Biochemist: The target is the RNA-binding protein Hfq from Bacillus: MRITRQNSQDEYYEQLKQKKENVIIIFKNGFRISGQVIGIDRFTVLLMVNGKQQLIYKNAISTLTTY

The starting nanobody, numbered sequentially, is: QVQLVESGGGLVQAGGSLRLSCAASGRTSFIFGMGWFRQAQGKEREFVATIDWGSGSTYYTNSVKGRFTISRDDATNTVYLQMNSLKPEDTAIYYCAAARATIASPDYFENMVAYWGQGTQVTVSS

Structural biologist: All the structures and binding outcomes we discuss are computed predictions, not measurements.

Biochemist: The first candidate combines R100P, A101D and V113G in CDR3. What do the original residues touch?

Structural biologist: Binder Arg100 hydrogen-bonds to target Ser34 and rests on Val49, binder Ala101 sits against target Ile33, and binder Val113 makes a backbone hydrogen bond to target Asn50. The candidate ranks lower than the starting design, which remains our reference. No reliable pose emerges; proline's missing backbone NH could disturb pairing with the target strand, but any of the three may be responsible.

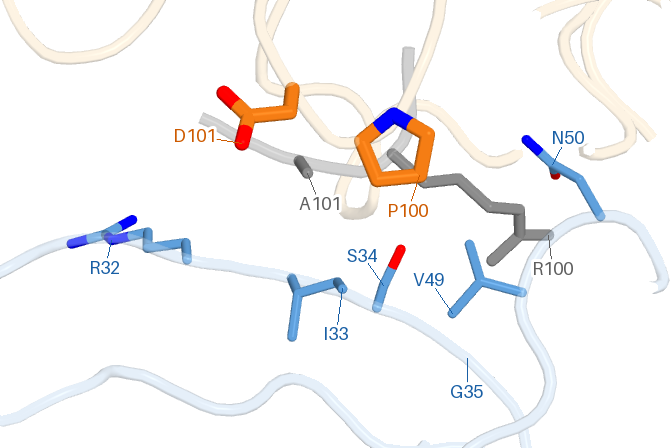
R100P and A101D overlaid on the reference pose near target Ile33, Ser34 and Val49, with old side chains gray, new ones orange and target residues blue. Here and below, any dashes link polar atoms that lie close in one sampled model; the text counts only contacts that most of the models share.

Biochemist: What about S29T with N111S? Binder Ser29 grazes target Ile24 and Tyr67, and binder Asn111 grazes target Asn50 and Lys52.

Structural biologist: The ranking hardly moves, so neither is kept. The threonine stays peripheral, while the new serine settles against target Lys52, apparently adding little.

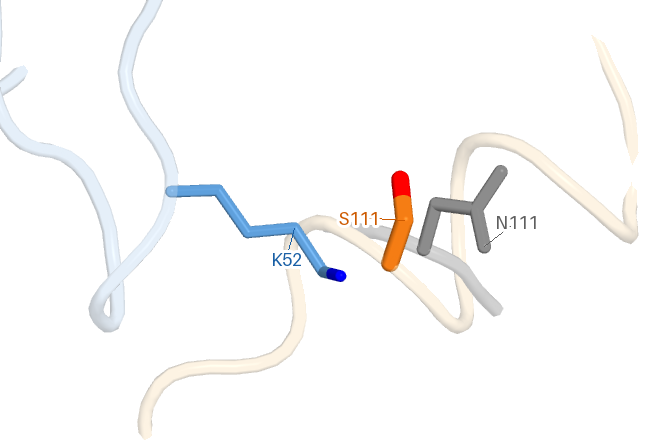
N111S beside target Lys52.

Biochemist: And V113I, where the backbone bonds to target Asn50?

Structural biologist: Predicted affinity is about the same, and valine stays. A backbone contact might tolerate a similar side chain, but the pose is too uncertain to confirm that.

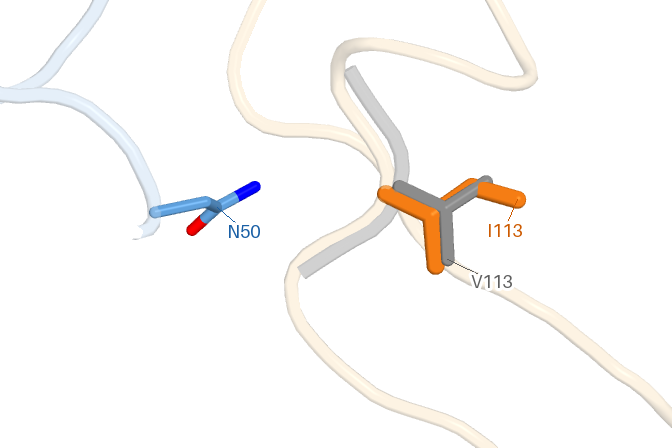
V113I beside target Asn50.

Biochemist: How do T102I, Y108H and A114V fare together?

Structural biologist: Binder Thr102 lies against target Phe31 and hydrogen-bonds to the Arg32 backbone; binder Tyr108 and Ala114 skim target Ile33 and Asn50, respectively. Computed binding goes down, with no dependable pose. Losing threonine's hydroxyl is one possible cause.

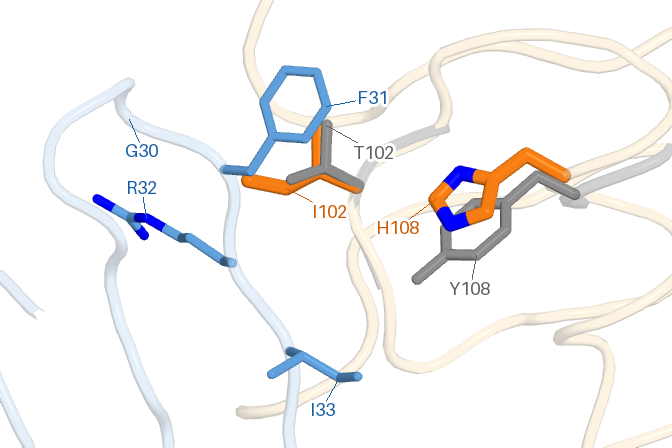
T102I and Y108H on the reference pose, near target Phe31, Arg32 and Ile33.

Biochemist: R100L and V113L put leucines at positions that bond to target Ser34 and Asn50. What happens?

Structural biologist: That pair ranks worse and cannot be placed reliably. Leucine lacks arginine's polar side-chain groups, which may contribute.

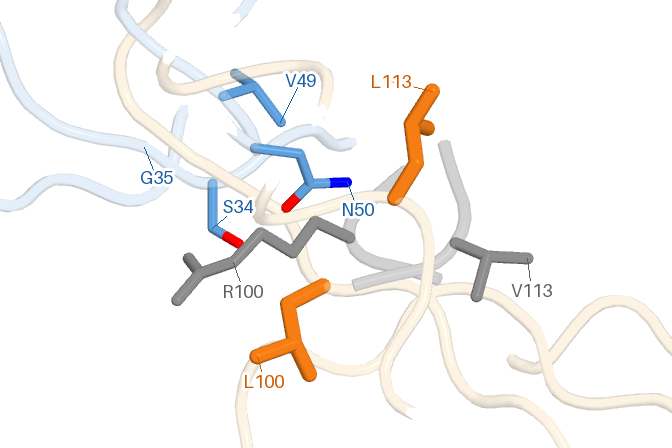
R100L and V113L on the reference pose, near target Ser34, Val49 and Asn50.

Biochemist: What does A101D do alone, replacing the methyl against target Ile33?

Structural biologist: It is expected to reduce affinity. The new contacts are unresolved, but a larger, charged group probably suits this snug hydrophobic spot poorly.

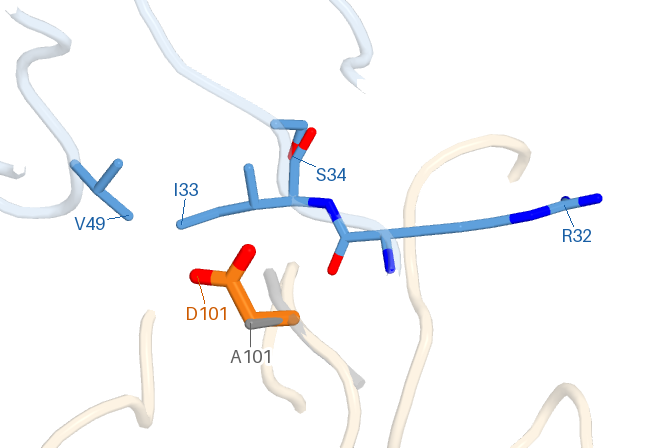
A101D on the reference pose, near target Ile33 and Val49.

Biochemist: Suppose tyrosines come in through F32Y, R100Y and A114Y?

Structural biologist: Binder Phe32, in CDR1, nestles among target Ile24, Arg32, Ile33 and Ser34; the arginine bonds to target Ser34, and the alanine brushes Asn50. This candidate ranks lower. Added bulk could be the trouble, though there is no trustworthy pose to show where.

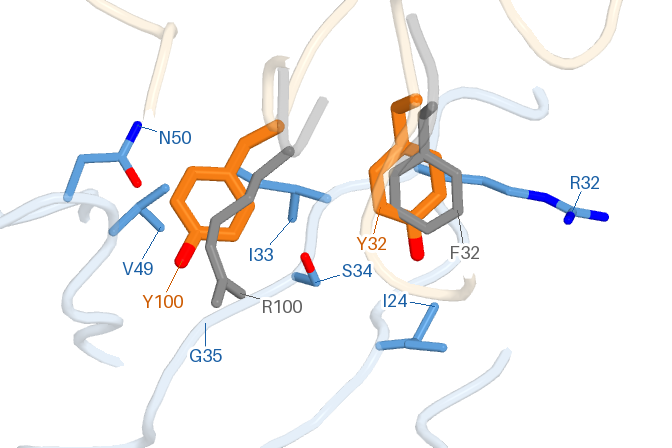
R100Y and F32Y on the reference pose, near target Ile24, Ser34 and Val49.

Biochemist: And F32W alone, enlarging the ring that lies on target Ile24 and the Arg32 to Ser34 strand?

Structural biologist: Predicted affinity is lower, and the geometry is uncertain. The indole may be too large for the space phenylalanine fills.

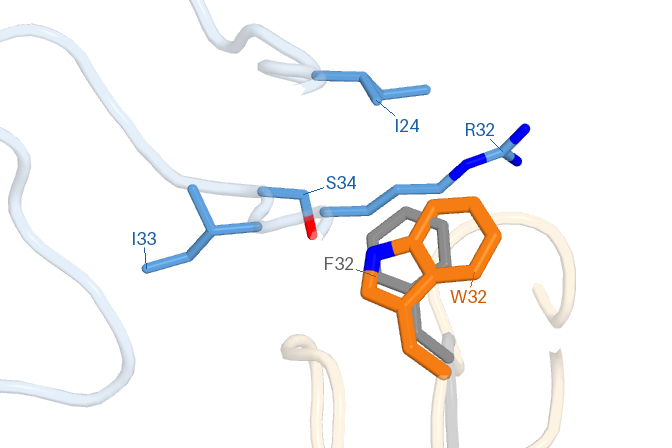
F32W among target Ile24, Arg32, Ile33 and Ser34.

Biochemist: F32Y adds just a hydroxyl to the ring on that same patch. How does it compare?

Structural biologist: It also ranks worse than the reference, without a settled pose. The site seems to prefer phenylalanine's size and nonpolar edge.

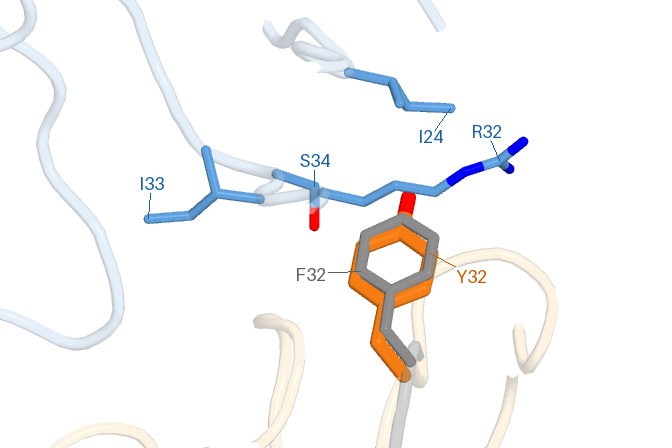
F32Y among target Ile24, Arg32, Ile33 and Ser34.

Biochemist: F32D, R100F and A101I change that ring, the arginine on target Ser34 and the alanine on target Ile33. What follows?

Structural biologist: Computed binding drops, and no clear arrangement emerges. Aspartate gives up aromatic packing, phenylalanine lacks arginine's polar groups, and isoleucine may crowd the strand, but their effects cannot be separated.

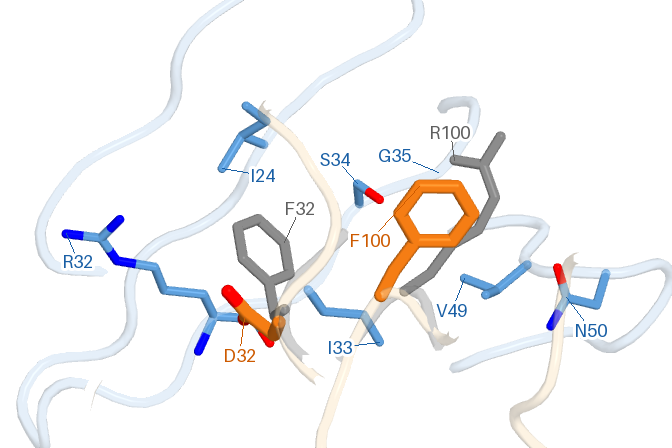
R100F and F32D on the reference pose, near target Ile24, Ser34 and Val49.

Biochemist: What of T102Q, at the contact with target Phe31 and the Arg32 backbone?

Structural biologist: It ranks lower. The pose is unreliable, but glutamine's polar group plausibly reaches too far to replace a hydroxyl held close to the backbone.

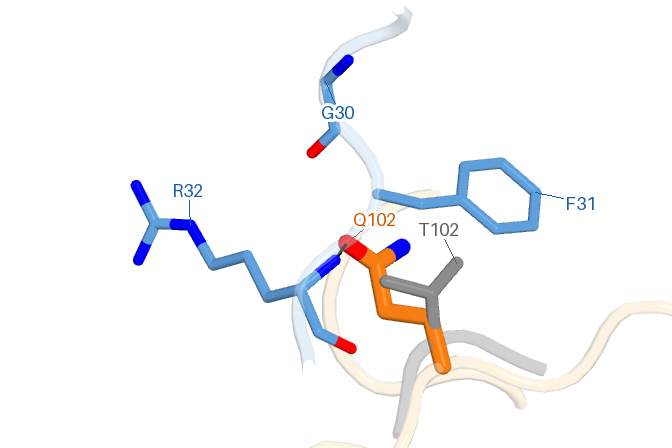
T102Q beside target Gly30, Phe31 and Arg32.

Biochemist: And M112S? Binder Met112 covers target Ile33 and Val49, with a backbone hydrogen bond to target Asn50.

Structural biologist: The two designs rank about level, so methionine stays. Serine only brushes target Asn50, but binder Ala114 now leans on that residue, perhaps offsetting the lost packing.

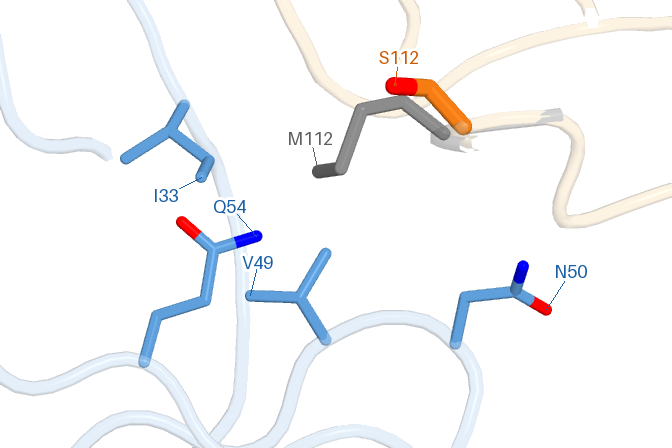
M112S near target Ile33, Val49, Asn50 and Gln54.

Biochemist: How about F30T with N111S?

Structural biologist: Binder Phe30 rests on target Ile24, Ser34 and Tyr67, with a backbone hydrogen bond to Ser34; binder Asn111 skims target Asn50 and Lys52. This candidate ranks far higher and becomes the reference.

Binder Thr30 keeps the backbone bond and the contact with target Tyr67, while binder Ser111 meets target Lys52. Target Tyr67 also gains packing from binder Arg27 and a hydrogen bond from binder Arg100, although binder Phe32 loses target Ile24. Removing the bulky ring may let the loops close around that tyrosine. The earlier neutral pair containing N111S points toward F30T, without isolating it.

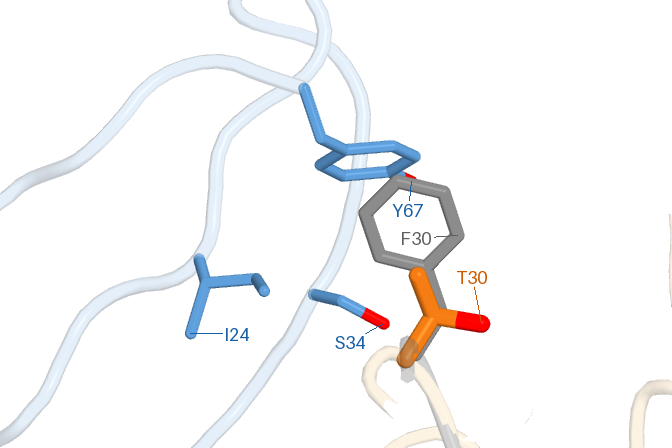
F30T beside target Ile24, Ser34 and Tyr67.

Biochemist: Now take R100E with A101T. The arginine contacts target Ser34, Val49 and Tyr67, and the alanine still meets target Ile33.

Structural biologist: Predicted affinity is far lower, with no credible pose. Glutamate may forfeit arginine's hydrogen bond to target Tyr67, and threonine's branch may crowd Ile33.

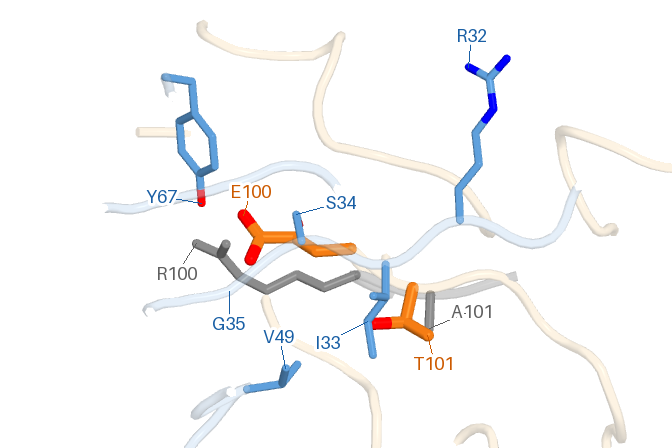
R100E and A101T on the reference pose, near target Ile33, Ser34 and Tyr67.

Biochemist: T102S removes a methyl from the residue against target Phe31 and Arg32. Does that matter?

Structural biologist: It is expected to enhance affinity, and joins the reference. Serine preserves the packing and hydrogen bonds, and binder Phe32 regains target Ile24. A smaller residue that retains the hydroxyl may let the strands fit together more comfortably.

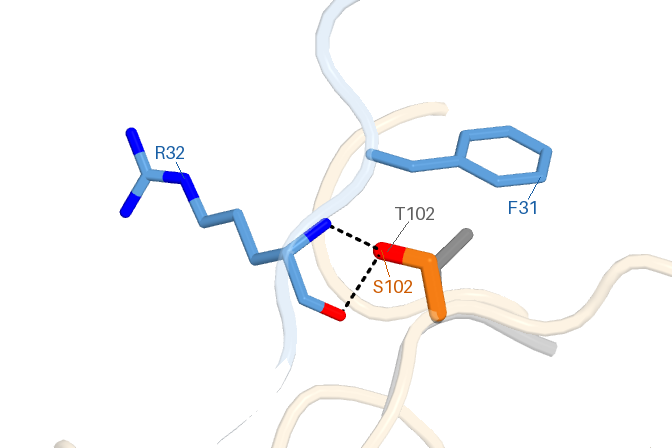
T102S beside target Phe31 and Arg32.

Biochemist: What comes of S29F, Y108W and S111T?

Structural biologist: In the current reference, binder Ser29 grazes target Ile24, binder Tyr108 hydrogen-bonds to target Gln54, and binder Ser111 only brushes target Lys52. Computed binding goes up, and all three carry forward. Binder Phe29 now lies against target Ile24 and Tyr67, whereas the tryptophan and threonine make glancing contact with target Gln54 and Lys52, respectively. The added hydrophobic packing is a plausible reason, though no substitution is isolated.

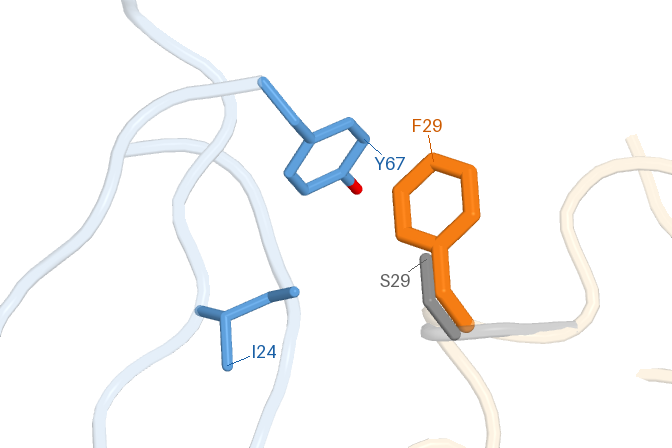
S29F beside target Ile24 and Tyr67.

Biochemist: And G54T in CDR2, where glycine has no consistent target contact?

Structural biologist: That ranks worse, so glycine stays. Threonine scarcely reaches target Arg32, and binder Phe32 loses its packing on target Ser34. Replacing flexible glycine may shift the neighboring loops.

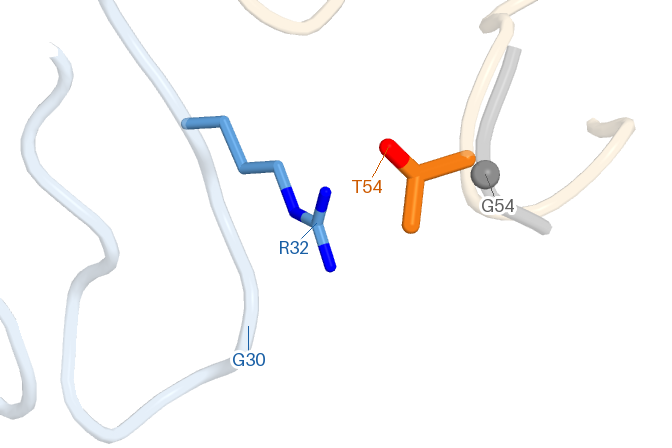
G54T near target Gly30 and Arg32.

Biochemist: How does A101T with V113G do, at the contacts with target Ile33 and Asn50?

Structural biologist: Computed binding falls sharply, leaving no reliable pose. Threonine could crowd the strand while glycine loosens CDR3; either or both may matter.

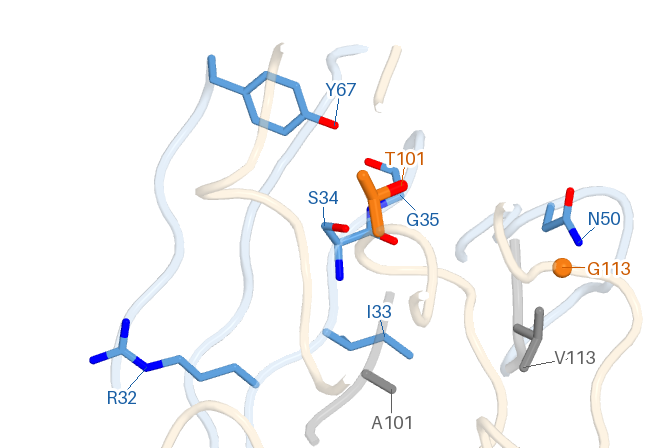
A101T and V113G on the reference pose, near target Ile33 and Asn50.

Biochemist: And A101Q with S102T, where alanine meets target Ile33 and serine meets target Phe31 and Arg32?

Structural biologist: The candidate ranks far lower, and its contacts are unresolved. Restoring threonine reverses an earlier gain, and glutamine probably overfills alanine's space.

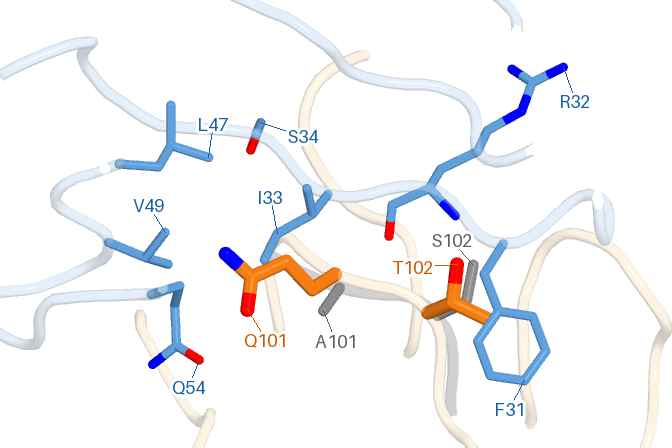
S102T and A101Q on the reference pose, near target Phe31, Arg32 and Ile33.

Biochemist: Which design is best overall?

Structural biologist: The one carrying S29F, F30T, T102S, Y108W and N111T relative to the start. It ranks far better than that design, with moderate confidence in its predicted interface. Its sequence is: QVQLVESGGGLVQAGGSLRLSCAASGRTFTIFGMGWFRQAQGKEREFVATIDWGSGSTYYTNSVKGRFTISRDDATNTVYLQMNSLKPEDTAIYYCAAARASIASPDWFETMVAYWGQGTQVTVSS

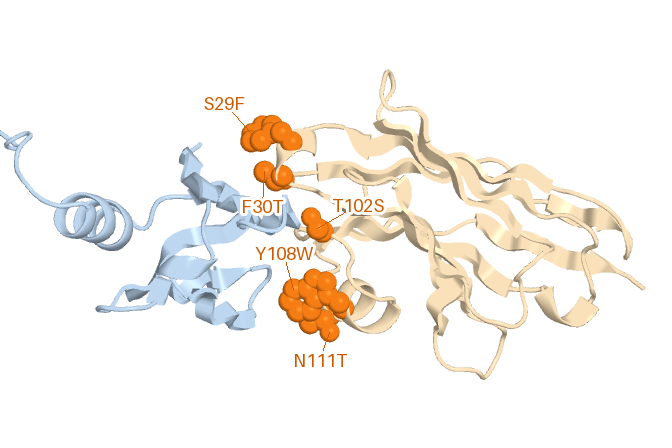
The whole final complex, with the target pale blue, the binder pale orange and side chains that differ from the start as orange spheres.

Biochemist: So what does this target want from a binder?

Structural biologist: The predictions favor a CDR3 backbone paired closely with the target strand from Phe31 to Ser34. On the binder, that means small, nonpolar Ala101, a compact hydroxyl at Ser102, and Arg100 bonding to target Ser34 and Tyr67, although that arginine is never varied alone. In CDR1, they favor Phe29 and Phe32 over target Ile24, with the smaller Thr30 between them. Binder Ala104 adds packing on target Phe31, and binder residues 112 to 114 cover the area around target Val49 and Asn50, where some variation is tolerated.

They disfavor charge or bulk at binder position 101, a long side chain at 102, larger or more polar rings at 32, and threonine at 54. Combinations that replace binder Arg100 or put glycine at 113 also consistently rank lower.